An aspartate on a strand of the target, the DNA polymerase beta domain region of a bacterial protein, lay where an acidic cluster met a hydrophobic patch. A nanobody was modelled across both surfaces and an adjoining helix.

Target sequence: MLTQEQILSLLRRNKAYLCHEYGVKTIGIFGSYAKGCATEESDVDVLVEFERPIGFRFVEFAEYLEKLLGRHVDVLTPAGVQGIRMAAVAMDIAGSVVCV

Starting nanobody: QVQLQESGGGLVQAGGSLRLSCAASGQTSSIRDMGWFRQAPGKEREFVALILLRYGITYYADSVQGRFTISRDNAETTVYLQMNSLKPEDTAVYYCAAKDRGPISSNGYFSYWGQGTQVTVSS

Predicted structure:
Amino acid sequence: MLTQEQILSLLRRNKAYLCHEYGVKTIGIFGSYAKGCATEESDVDVLVEFERPIGFRFVEFAEYLEKLLGRHVDVLTPAGVQGIRMAAVAMDIAGSVVCV
Amino acid sequence: QVQLQESGGGLVQAGGSLRLSCAASGQTSSIRDMGWFRQAPGKEREFVALILLRYGITYYADSVQGRFTISRDNAETTVYLQMNSLKPEDTAVYYCAAKDRGPISSNGYFSYWGQGTQVTVSS
Repeated sequence: MLTQEQILSLLRRNKAYLCHEYGVKTIGIFGSYAKGCATEESDVDVLVEFERPIGFRFVEFAEYLEKLLGRHVDVLTPAGVQGIRMAAVAMDIAGSVVCV
Repeated sequence: QVQLQESGGGLVQAGGSLRLSCAASGQTSSIRDMGWFRQAPGKEREFVALILLRYGITYYADSVQGRFTISRDNAETTVYLQMNSLKPEDTAVYYCAAKDRGPISSNGYFSYWGQGTQVTVSS
């Protein structure tokens, strides 16, 4: 099973590429991998701030991360989190982020 | 296996509205995300909208932001695309797509595609 430290290491090693190619400003993980309770069925939950709206390249970016990590990835942005209807869920995400 | 069936396409005047539906059938409990793409003749298929079913979060292409809304039916794995303020440039075949929990594939993010529904916006 992929560990939190392995995920963070992969993201750190690739951060310069993500910044240059996709305009990533900040990137972190949240959810079960960030909390240390992930299972083999867990997605990797990623919070990404982009320098500018990524637009049509969003799916390409998510696909890149899935290939990099070998796991299904949910990509959220700060704007997406603000759109979450349940405030408790949004606050839990913000409080659990582990930045790369 | 999952099957996707689009409906709701047609001819509409510029400034008008249409609502597309995509009904998923088969092993739908494995679906993680659903989205809409479109393809005009002679052009590459382009992303329109995505909904992450787990979070209810939606994403849109810049060209449709503020005009289109993706949503879902709580009882069934059916997604909708509400298209308002339509422009001739929105003319395309619209495809529904679904991502499941299957193995990560080199064939792309989405595992299932519908056959498409034609949307034509006249001036």

Residues were numbered sequentially along each chain, without an antibody scheme. The aspartate was the target's D74, and D43 and D45 completed the cluster. All structures, and every judgment of whether a swap helped, hurt or preserved binding, were computed rather than measured. Each mutant was made from the working design, the best so far, and compared with it.

## Mutant 1: R32D, L52Q

Swapping R32D in CDR1 and L52Q in CDR2 made the nanobody less likely to bind, by the model. R32 had formed salt bridges with the target's D43 and D74, while L52 had grazed target V75 and L76. The mutant could not be placed reliably. An aspartate facing the acidic cluster was probably repelled, though neither swap was tested alone.

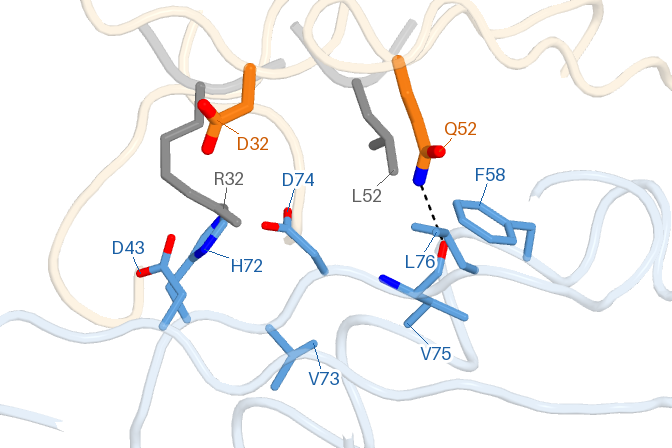
R32D and L52Q near target D43, H72 and D74 to L76, with old side chains gray, new ones orange and target residues blue. In every panel, a dashed line is a polar contact in that particular model; the text follows the consensus of the predictions, so the two can differ.

## Mutant 2: I57A, P103L, G108S, Y109F

With I57A in CDR2 and P103L, G108S and Y109F in CDR3, the model rated binding more likely, and this became the working design. A57 kept its contact with target G80 but lost L76 and I84, and position 103 made no lasting contact either way. Positions 108 and 109 lost their backbone hydrogen bonds to target E63, yet F109 lay against the helix at V59, A62, E63 and E66. The contacts did not single out a cause.

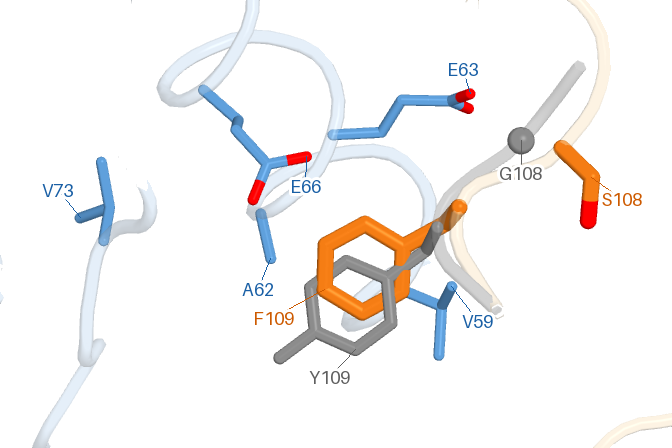
Y109F and G108S beside target V59, A62, E63 and E66.

## Mutant 3: L52N, K99G, S108E, F109G

L52N in CDR2, joined by K99G, S108E and F109G in CDR3, made binding far less likely in the model. No dependable complex emerged. The glycines removed side chains that had formed a salt bridge with target E66 and covered its helix, and E108 put an acid near target E63. Any of the four could have contributed.

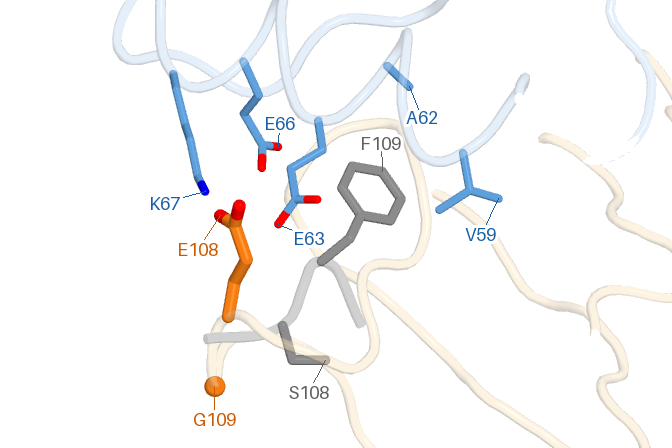
F109G and S108E, laid onto the earlier design's pose, near target V59, A62, E63 and E66.

## Mutant 4: F109L

The F109L mutant was predicted to be less likely to bind. Of the target helix residues under the ring, leucine retained only E63. The binder's F110 also lost target V59, and its R101 lost the salt bridge to D43, suggesting that the ring helped position the rest of CDR3.

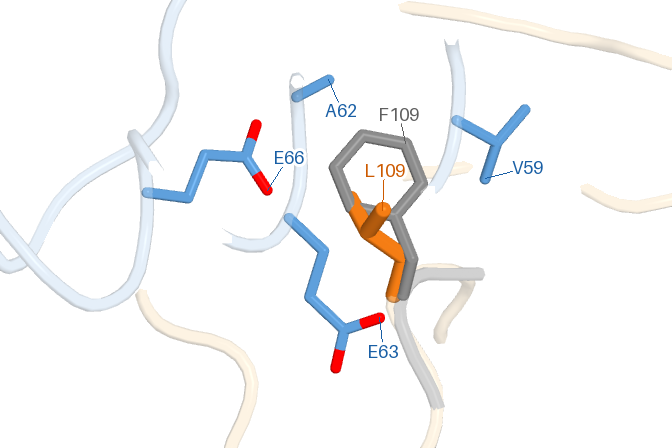
F109L against target V59, A62, E63 and E66.

## Mutant 5: R101T

R101T in CDR3 left the nanobody far less likely to bind, by the model. Arginine had reached a target loop, hydrogen bonding to the backbone of E41 and S42 and pairing with D43. Threonine only brushed D43, apparently lacking the reach and charge for this acidic loop.

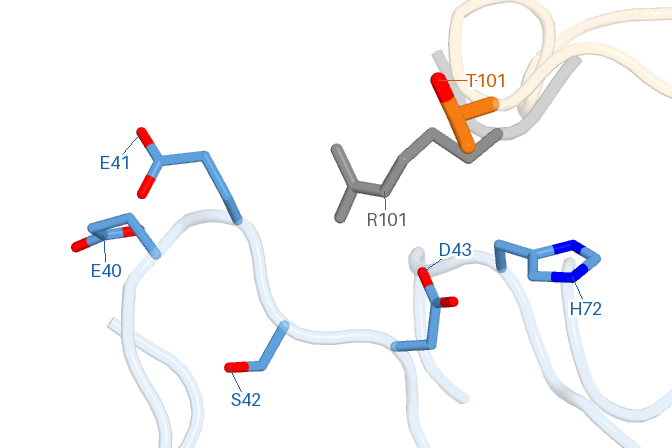
R101T beside target E40 to D43 and H72.

## Mutant 6: R54G

After R54G in CDR2, computed binding was far less likely. R54 had formed salt bridges with the target's D43, D45 and D74, and without it no reliable pose was found. Losing a positive charge shared across the cluster was the likeliest cause, although glycine may also have loosened the loop.

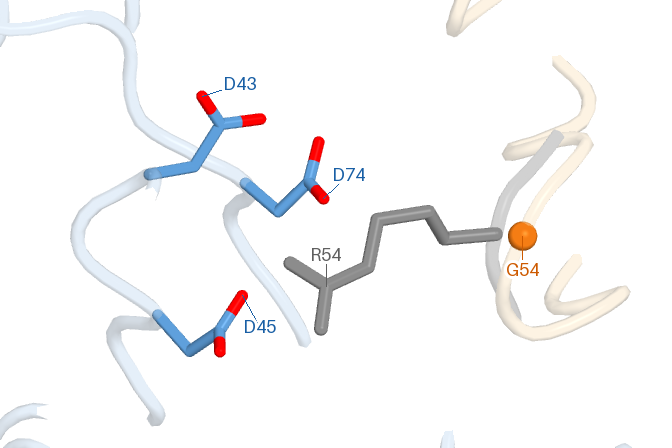
R54G at target D43, D45 and D74.

## Mutant 7: Y55E, Y59F, I104L, F109H

This mutant combined Y55E and Y59F in CDR2 with I104L and F109H in CDR3, and the model found it far less likely to bind. Y55 had nestled among target F30, L76, I84 and I93 while hydrogen bonding to D45, so glutamate plausibly traded packing for repulsion. However, the pose was uncertain, and the other swaps also altered contacting residues.

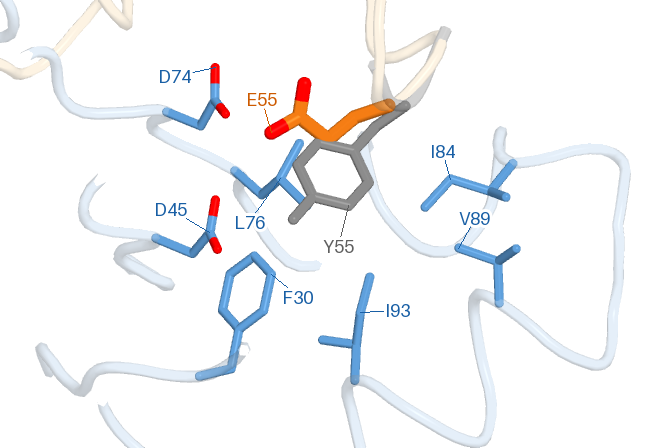
Y55E, laid onto the earlier design's pose, near target F30, D45, D74 and L76.

## Mutant 8: F109V

F109V lowered the predicted likelihood of binding. Valine touched target E63 and E66 but no longer reached the hydrophobic V59 and A62. As with leucine, the binder's R101 lost its salt bridge to target D43, so greasiness alone seemed no substitute for a broad ring.

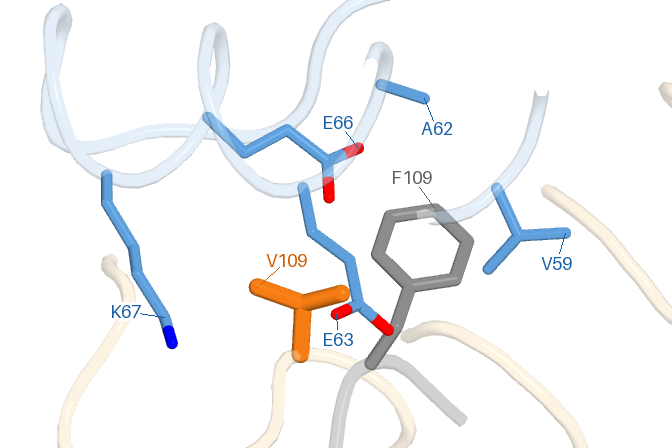
F109V facing target V59, A62, E63 and E66.

## Mutant 9: L52F

With L52F alone, the nanobody was far less likely to bind, by the model. Leucine had only skimmed target D74, V75 and L76, whereas phenylalanine pressed against them and F58. The added contacts did not explain the loss, though the ring may have crowded the charged D74.

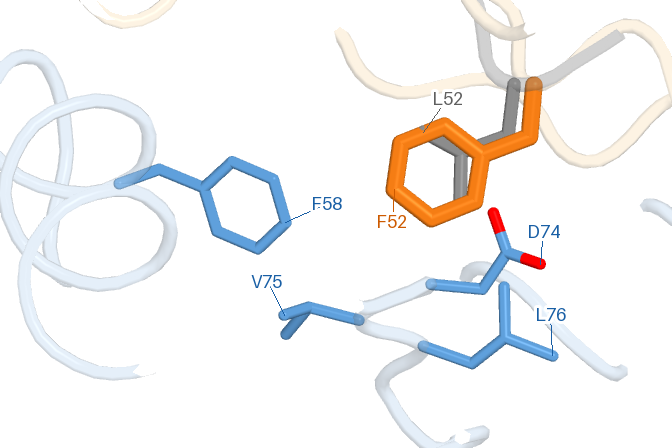
L52F near target F58, D74, V75 and L76.

## Mutant 10: L52N

L52N made modelled binding far less likely. Asparagine gained a hydrogen bond to target D74, while the binder's framework F47 lost target V59. Since both a larger and a more polar residue fared badly, leucine perhaps served as a nonpolar spacer of suitable size.

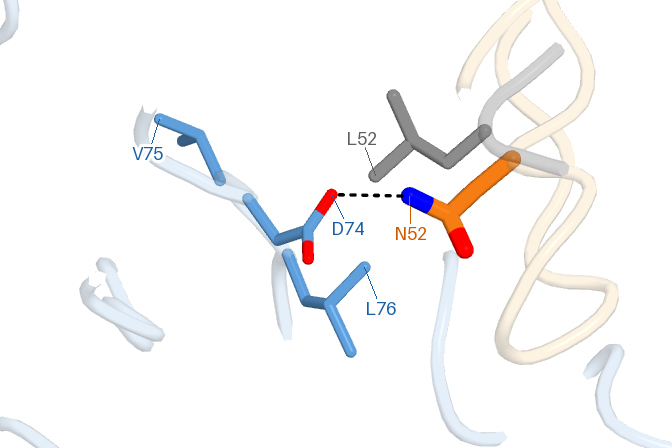
L52N beside target D74, V75 and L76.

## Mutant 11: Y59W, F109Y

Y59W and F109Y together gave a nanobody more likely to bind, by the model, and both entered the working design. Y59 had rested on target F58 and hydrogen bonded to the backbone of V75. Tryptophan gave up that bond but spread across target F50, I54, F58, V75 and T77. Y109 kept the same helix contacts as phenylalanine, which pointed to tryptophan's wider packing as the benefit, although no mutant isolated it.

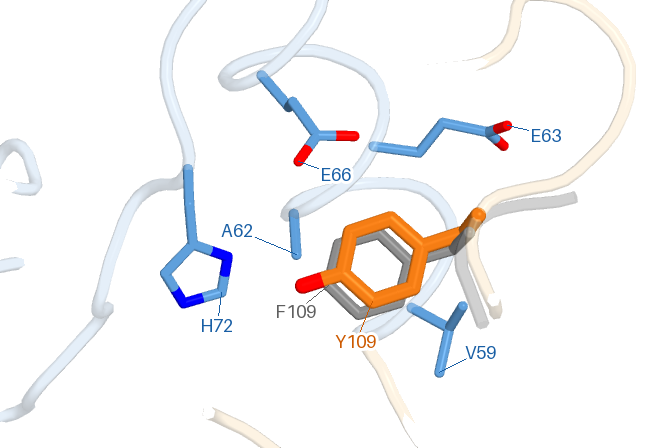
F109Y against target V59, A62, E63 and E66.

## Mutant 12: L50V

The CDR2 swap L50V left predicted binding about as likely as before and was not kept. Both side chains leaned on target F58, which evidently tolerated the shorter hydrophobic partner.

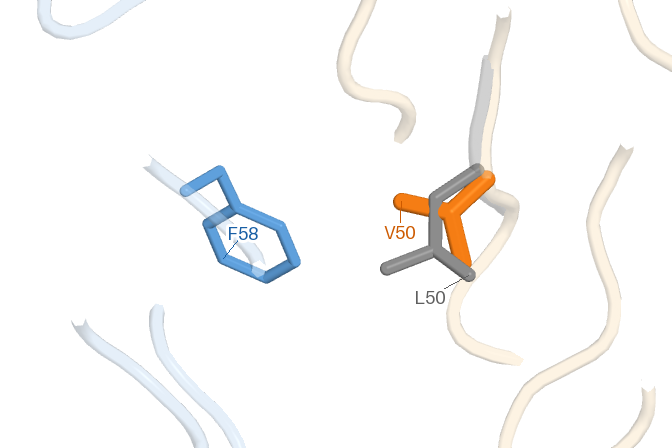
L50V next to target F58.

## Mutant 13: Y55R, R101H

Pairing Y55R with R101H made binding far less likely in the model, which found no trustworthy pose. Arginine at 55 offered charge to the target's acids but removed the ring beside F30 and L76. Histidine at 101, short and mostly neutral, probably could not hold the target loop. Their effects were not separated.

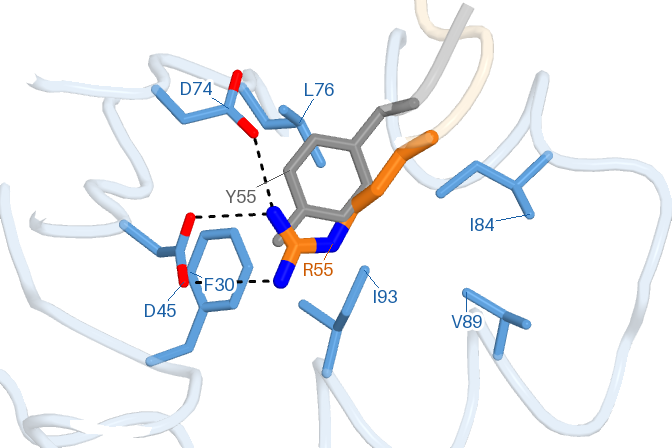
Y55R among target F30, D45, D74, L76 and I93.

## Mutant 14: Y109V

The Y109V mutant was far less likely to bind, by the model. Valine kept only target E63, abandoning V59, A62 and E66, and the binder's R101 lost its hydrogen bonds to target E41 and S42. Again, an aliphatic residue here appeared to unsettle another part of CDR3.

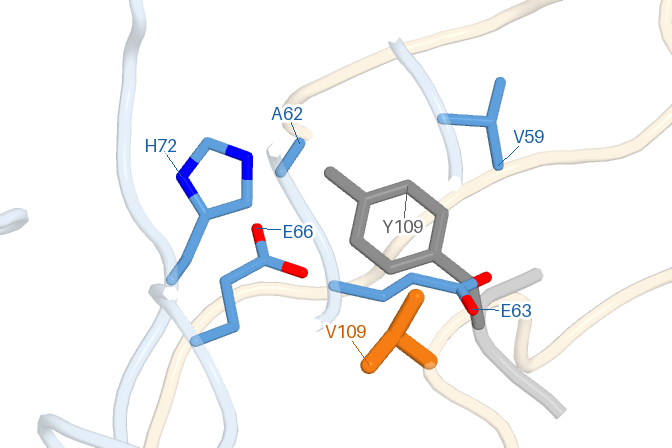
Y109V beside target V59, A62, E63 and E66.

## Mutant 15: L50V, R101Y

When L50V accompanied R101Y, the model judged binding far less likely. V50 still met target F58, but Y101 merely grazed E41, D43 and H72, and the binder's R54 lost its salt bridges to D43 and D74. Because L50V alone had been neutral, R101Y was the probable cause.

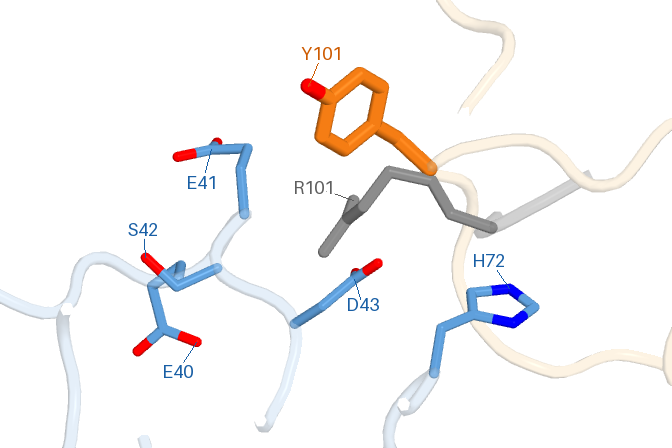
R101Y near target E40 to D43 and H72.

## Mutant 16: R32H, L52K, R54L, K99Y

R32H, L52K, R54L and K99Y, spread over all three CDRs, were predicted to make binding far less likely. They removed the binder's salt bridge partners R32, R54 and K99, which between them had engaged target D43, D45, D74 and E66. No convincing complex formed, and the new lysine at 52 evidently did not compensate.

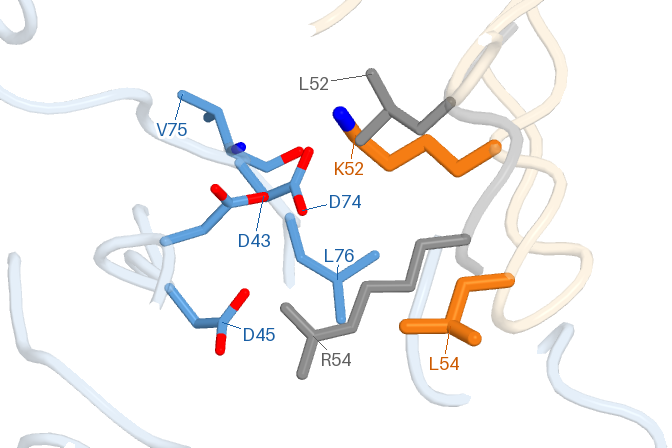
L52K and R54L facing target D43, D45 and D74 to L76.

## Mutant 17: D33V

D33V in CDR1 made the nanobody more likely to bind, by the model, and was kept. The binder's D33 had sat close to the like charge of target D74. Valine made only glancing contact with target H72, so the gain probably came from relieving repulsion.

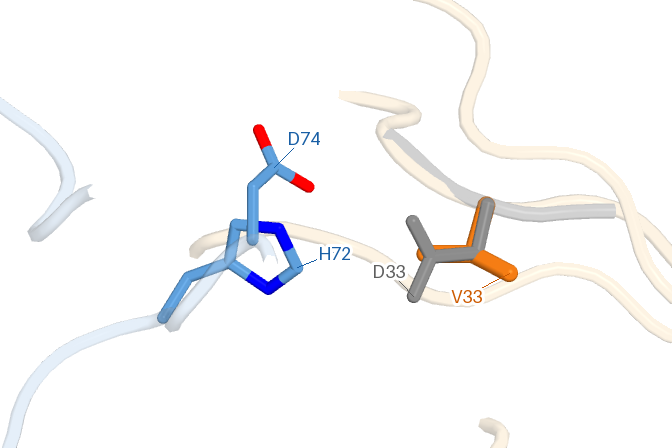
D33V near target H72 and D74.

## What the target favored

Mutant 17 was the best overall, predicted to be far more likely to bind than the start, with a confidently modelled interface. It carried D33V, I57A, Y59W, P103L and G108S, and position 109 had returned to tyrosine.

Final nanobody: QVQLQESGGGLVQAGGSLRLSCAASGQTSSIRVMGWFRQAPGKEREFVALILLRYGATWYADSVQGRFTISRDNAETTVYLQMNSLKPEDTAVYYCAAKDRGLISSNSYFSYWGQGTQVTVSS

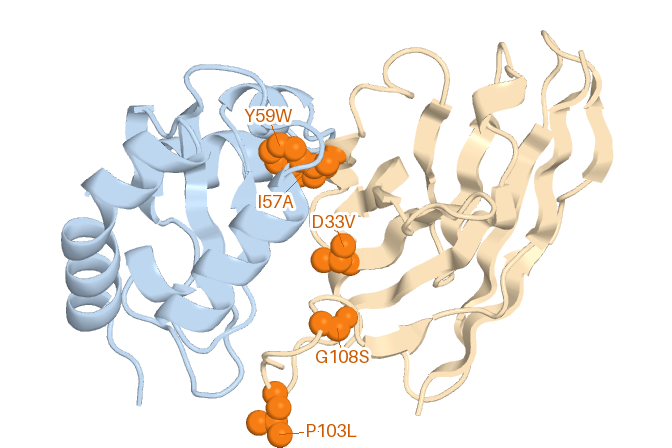
The final complex, with the target pale blue, the binder pale orange and side chains that differ from the start as orange spheres.

The predictions favored positive charge against the target's acids: binder R32 and R54 at the aspartate cluster, R101 at the loop from E41 to D43, and K99 at E66. They also favored aromatic rings, with binder Y55 beside target F30 and L76, W59 on the patch around F58, and tyrosine or phenylalanine at 109 along the helix. Binder position 52 did best as leucine, whereas 50 accepted leucine or valine. They disfavored acidic side chains near target D74, replacing the arginines at 54 or 101, bulky or polar residues at 52, and aliphatic ones at 109.